Researcher: The target is a pentapeptide repeat-containing protein from Frankiaceae.

Target sequence: MKRSVTVLGRPPTCDGVPRADLTGANLTDAWLINADLAGAQLTGATLTGARLDGTNLSTAMGLTAAQVAAARGDAWTRLPNDMQRPGSWPPYDPSVDLLVEGS

Starting minibinder: PRILTFVFEYPGYALVVRVPAPDSERERRRLFREYRRAFERFLRESPAPPREAVLAFAEELAQ

Modeller: All structures and binding effects here are computed predictions, and experiments might show something different.

Researcher: The first round puts alanine in place of the binder's Pro20, a loop residue resting against target Met1 and Arg3. What happens?

Modeller: Predicted affinity is about the same, so the starting design remains our template, the best design so far. Alanine only grazes target Met1, which suggests the proline's contacts contribute little.

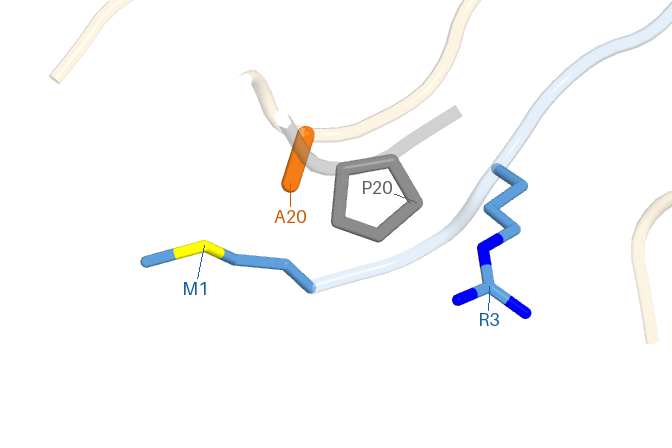
Alanine in place of binder Pro20, with the old side chain gray, the new one orange, and target Met1 and Arg3 blue. Throughout, dashed lines are the polar contacts of just the one model drawn; the description keeps to bonds found in a majority of the models.

Researcher: What about isoleucine in place of Glu9, tyrosine in place of Arg29 and methionine in place of Ala62, together in the binder?

Modeller: Glu9, on the first strand, touches target Asp36 and Leu37. Arg29, on the first helix, lies against target Trp31 near target Arg51. Ala62, on the second helix, meets target Arg3. Predicted affinity increases greatly, and this becomes the template.

Ile9 keeps the contact with target Leu37, Tyr29 covers target Trp31 and Ile33, and Met62 adds target Val5. The binder's own Arg51 gains a hydrogen bond to the backbone of target Gly9. Relieving like-charge repulsion while adding hydrophobic contact probably helps, though no single mutation can take the credit.

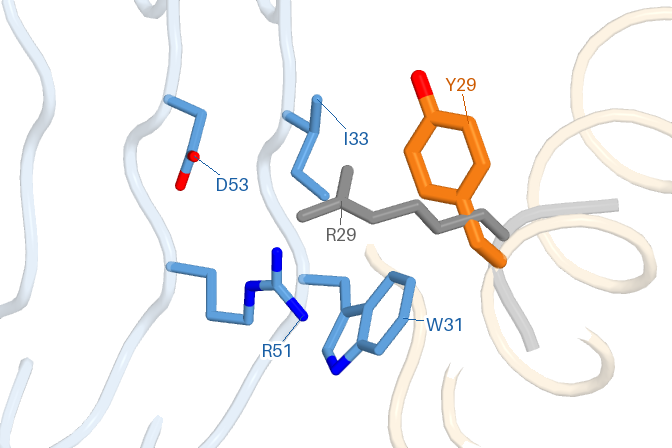
Tyrosine in place of binder Arg29, with target Trp31, Ile33, Arg51 and Asp53.

Researcher: Next the binder takes glutamate in place of Arg18, proline in place of Glu25 and serine in place of Arg51.

Modeller: Arg18, on the second strand, pairs backbones with target Ser4. In the helices, Glu25 forms a salt bridge with target Arg51, while binder Arg51 hydrogen-bonds to the backbone of target Val7 and Gly9. The combination is predicted to bind worse. Glu18 adds a hydrogen bond to target Ser4, but Pro25 loses the salt bridge and Ser51 merely brushes target Pro11. Those losses may outweigh the gain.

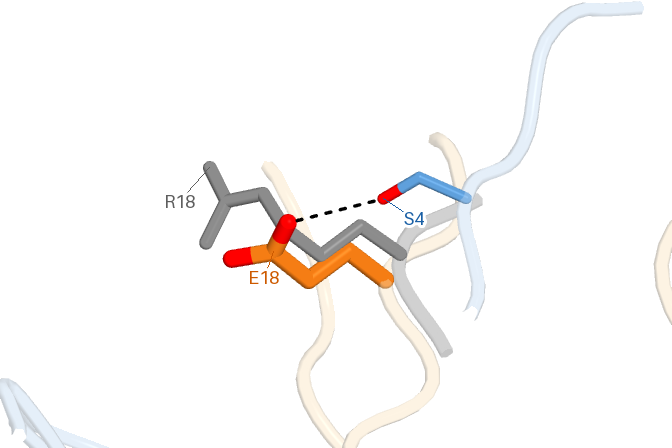
Glutamate in place of binder Arg18, with target Ser4.

Researcher: How does valine fare in place of Arg28, which leans on target Trp31 from the binder's first helix?

Modeller: It comes out behind in the prediction. Valine still touches that tryptophan, but binder Leu4 no longer does, and binder Arg33 loses a salt bridge with target Glu101. A short, branched side chain suits helices poorly and may disturb the surrounding fit.

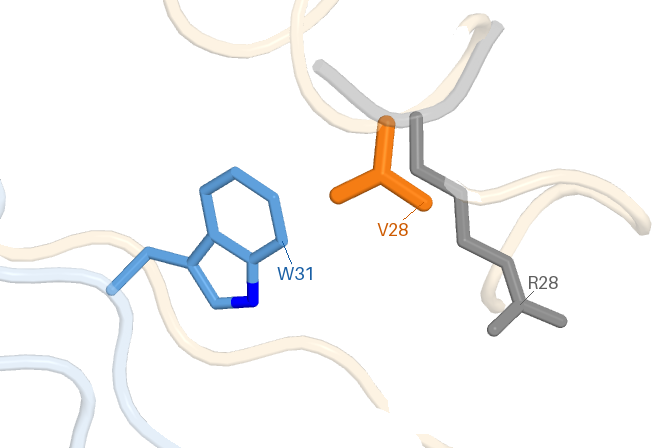
Valine in place of binder Arg28, with target Trp31.

Researcher: And histidine in place of Ile3, a binder loop residue that just reaches target Lys2?

Modeller: The predicted effect is positive, and the mutation joins the template. Histidine hydrogen-bonds to that lysine's backbone, which an isoleucine side chain cannot do, and this may explain the gain. The bridge from binder Arg33 to target Glu101 disappears here too, so it seems dispensable.

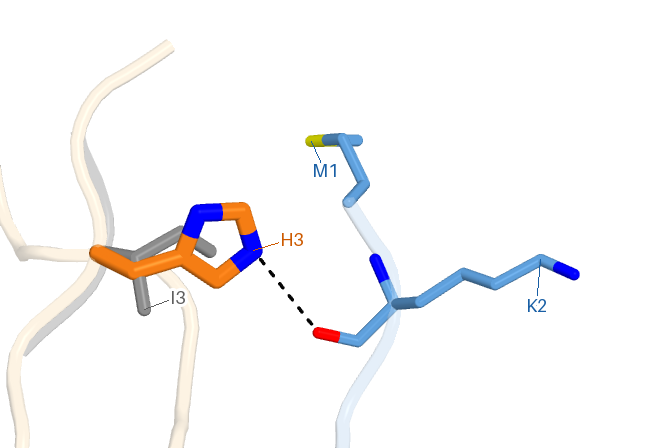
Histidine in place of binder Ile3, with target Met1 and Lys2.

Researcher: Tyr10, on the binder's first strand, has only a glancing contact with target Val7. What does arginine in its place do?

Modeller: Predicted affinity decreases sharply. Arginine finds no stable partner. Contacts appear elsewhere with target Arg3 and Val5, but binder Tyr13 lets go of target Leu8 and Arg10, and binder Arg51 stops packing against target Val7. Tyr10 may support the residues that do the binding.

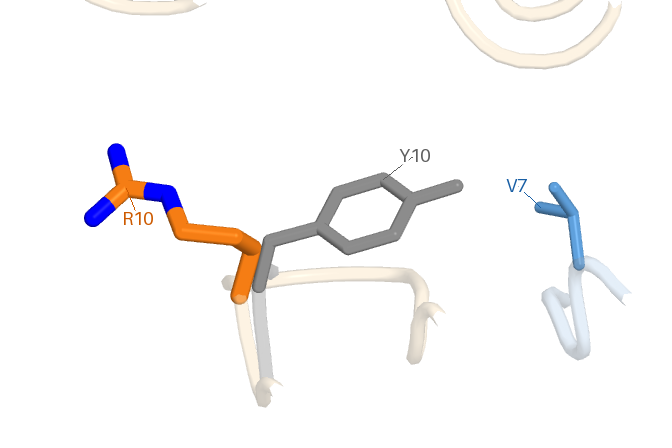
Arginine in place of binder Tyr10, with target Val7.

Researcher: What of leucine in place of Ala48, in a binder loop with no lasting target contact?

Modeller: That is expected to reduce affinity on this template. Leucine also stays clear of the target, while binder Arg51 loses its hydrogen bond to target Gly9. The effect is presumably indirect.

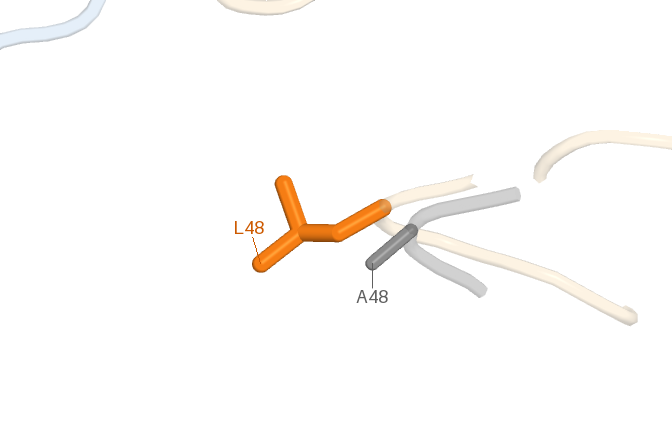
Leucine in place of binder Ala48, with no target residue close enough to show.

Researcher: Binder Val16, on the second strand, pairs backbones with target Thr6 and touches target Leu8. Suppose isoleucine goes in its place?

Modeller: The prediction is essentially level, so the template keeps valine. Isoleucine makes the same contacts, probably because both are hydrophobic and branch at the beta carbon, a shape that suits strands.

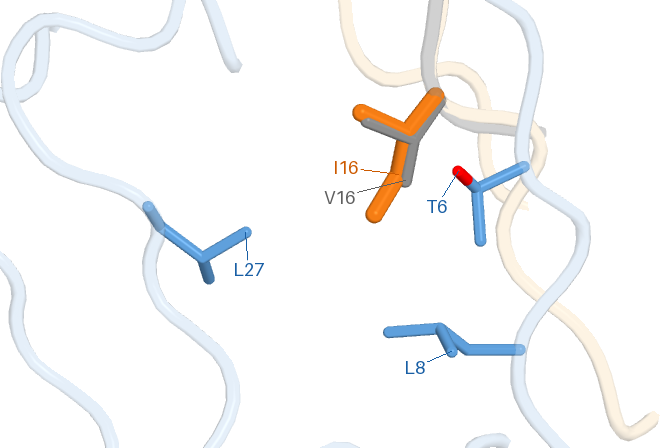
Isoleucine in place of binder Val16, with target Thr6, Leu8 and Leu27.

Researcher: This round has proline in place of Val19, a binder loop residue that skims target Arg3.

Modeller: The design is predicted to bind better and becomes the template. The contacts don't explain it: proline has no steady partner, and backbone hydrogen bonds vanish from binder Gly12 to target Arg10 and from binder Met62 to target Arg3. Proline might stiffen the loop in a useful shape.

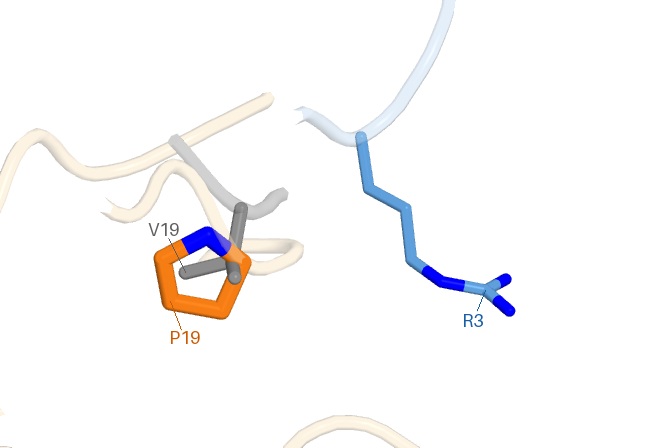
Proline in place of binder Val19, with target Arg3.

Researcher: Now the binder gets valine in place of Ala14, glutamate in place of Arg18 and arginine in place of Tyr29.

Modeller: Ala14 and Arg18 pair the second strand with target Leu8 and Ser4. Tyr29 covers target Trp31 and Ile33 and by now hydrogen-bonds to target Arg51. This set comes out far behind in the prediction.

Val14 touches target Leu8 and Ala20, Glu18 adds a hydrogen bond to target Ser4, and Arg29 forms a salt bridge with target Asp53. However, position 29 gives up target Ile33 and Arg51, and binder Tyr13 loses target Leu8, Gly9 and Arg10. Lost aromatic packing is a plausible cause, but the mutations' effects can't be separated.

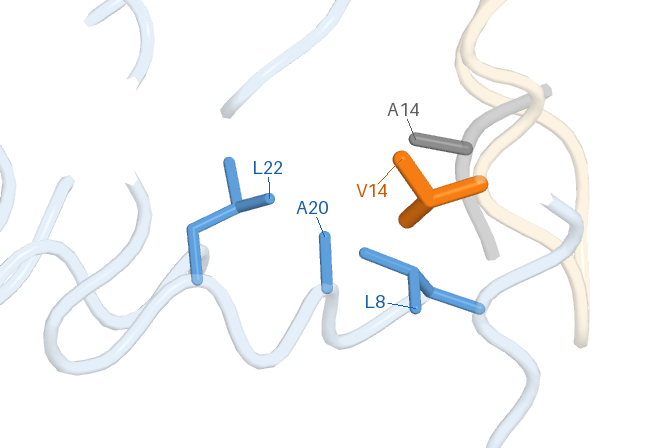
Valine in place of binder Ala14, with target Leu8, Ala20 and Leu22.

Researcher: And leucine in place of Glu40, on the binder's first helix, with no regular target contact?

Modeller: Predicted affinity hardly moves, and the template stays. Leucine doesn't engage the target either, which probably explains the indifference.

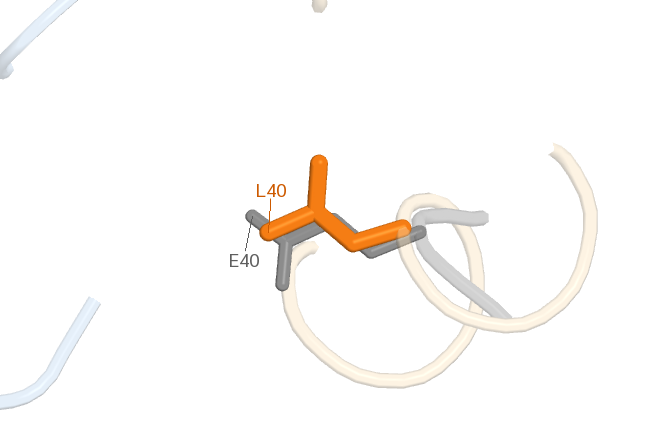
Leucine in place of binder Glu40, with no target residue close enough to show.

Researcher: What happens with tyrosine in place of binder Glu25, the salt-bridge partner of target Arg51?

Modeller: The predicted effect is negative. The new ring only brushes target Trp31 and Arg51, and binder Tyr29 loses its hydrogen bond to that arginine. A negative charge seems a better match here.

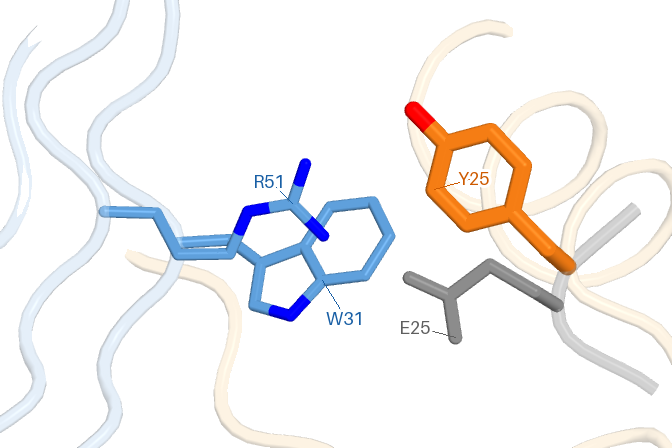
Tyrosine in place of binder Glu25, with target Trp31 and Arg51.

Researcher: Leucine in place of binder Ala48 returns, now on the template with Pro19. The alanine still has no steady target contact.

Modeller: This time predicted affinity is roughly unchanged, and alanine stays. Leucine again finds no partner. Binder Gly12 regains its bond to target Arg10, while binder Leu55 leaves target Thr6. The mutation's effect may depend on the template.

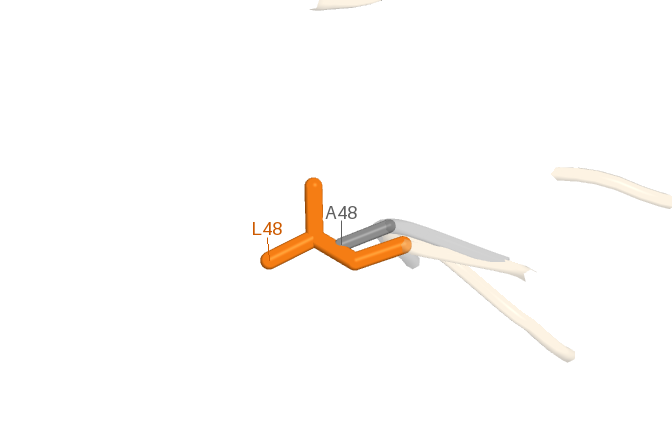
Leucine in place of binder Ala48, again with no target residue near enough to draw.

Researcher: How about alanine in place of Leu15, which lightly touches target Val5, Thr6 and Val7 from the binder's second strand?

Modeller: It is predicted to bind worse. Alanine retains only a faint contact with target Thr6, although binder Gly12 and Met62 recover their backbone hydrogen bonds. Leucine's bulk may help seat the strand.

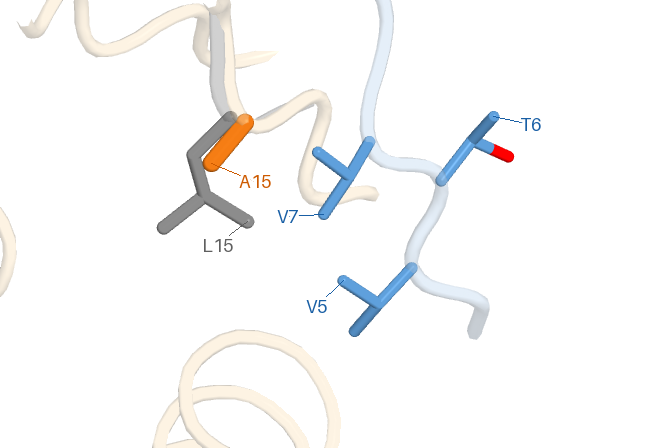
Alanine in place of binder Leu15, with target Val5, Thr6 and Val7.

Researcher: And leucine in place of binder Val16, the strand residue against target Thr6 and Leu8?

Modeller: That is expected to reduce affinity greatly. Leucine keeps both contacts. Elsewhere, binder Leu55 loses target Thr6 while binder Gly12 and Met62 regain their bonds, so contacts explain little. Since isoleucine is tolerated, the position probably favors beta branching.

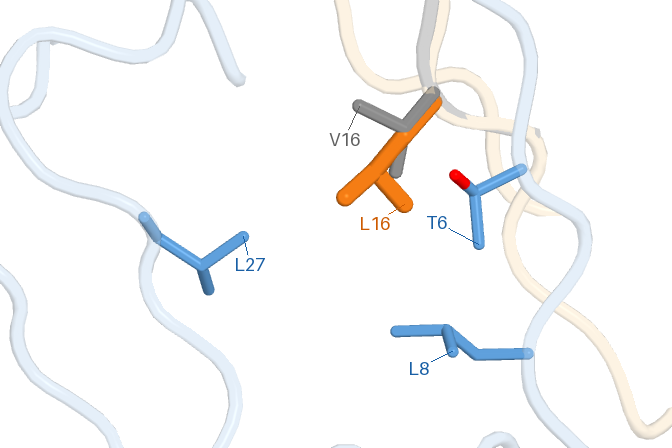
Leucine in place of binder Val16, with target Thr6, Leu8 and Leu27.

Researcher: Binder Tyr13, on the second strand, lies along target Val7, Leu8, Gly9 and Arg10. What does phenylalanine in its place do?

Modeller: Predicted affinity decreases. Of that stretch, phenylalanine holds only Val7, although binder Ile9 picks up target Leu32 and Ala35. Tyrosine's hydroxyl may help position the ring along the target loop.

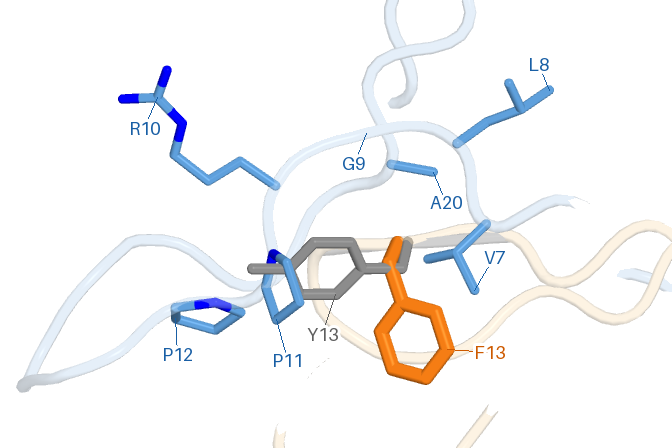
Phenylalanine in place of binder Tyr13, with target Val7 through Pro12 and Ala20.

Researcher: What about leucine in place of Gly12? This binder loop residue lightly touches target Leu8 through Arg10 and Pro18 through Asp21.

Modeller: The predicted effect is strongly negative. Leucine only grazes target Arg10. Binder Met62 regains its bond, but binder Leu4, Pro11 and Tyr13 lose target Trp31, Pro18 and Leu8, respectively. This turn probably needs glycine's small size or backbone flexibility.

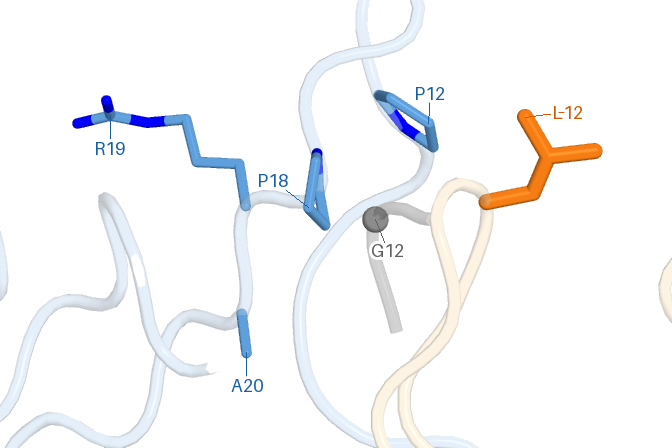
Leucine in place of binder Gly12, with target Pro12, Pro18, Arg19 and Ala20.

Researcher: Which design is best overall?

Modeller: It is the template with histidine in place of Ile3, isoleucine in place of Glu9, proline in place of Val19, tyrosine in place of Arg29 and methionine in place of Ala62. It is predicted to bind far better than the start, with a confidently modelled interface.

Its sequence is: PRHLTFVFIYPGYALVVRPPAPDSERERYRLFREYRRAFERFLRESPAPPREAVLAFAEELMQ

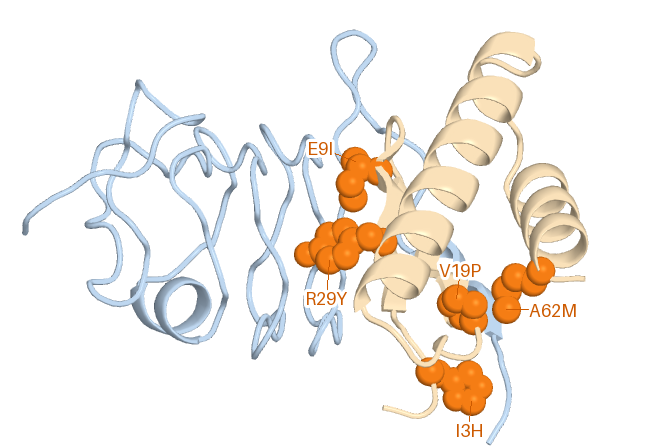
The whole final complex, with the target pale blue, the binder pale orange and side chains that differ from the start as orange spheres.

Researcher: So what does this target want from a binder?

Modeller: The predictions favor backbone pairing, with binder Thr5 and Val7 bonded to target Trp31, and binder Ala14, Val16 and Arg18 to target Leu8, Thr6 and Ser4. Along that hairpin they prefer tyrosine at 10 and 13, glycine at 12, leucine at 15 and a beta-branched residue at 16, with histidine at 3 and proline at 19 in the flanking loops.

Binder Leu4, Phe6, Arg28, Tyr29 and Phe32 surround target Trp31, while an acidic residue at binder position 25 complements target Arg51. On the second helix, binder Arg51 bonds to the target backbone, and hydrophobic Val54, Leu55, Ala58 and Met62 cover target Val5 through Val7. The binder's Ile9, Tyr29 and Met62 are supported only as a group.

The predictions argue against bulk at binder position 12, leucine at 16, mutations that pull binder Tyr13 off the target loop, and probably like charges facing target Asp36 or Arg51.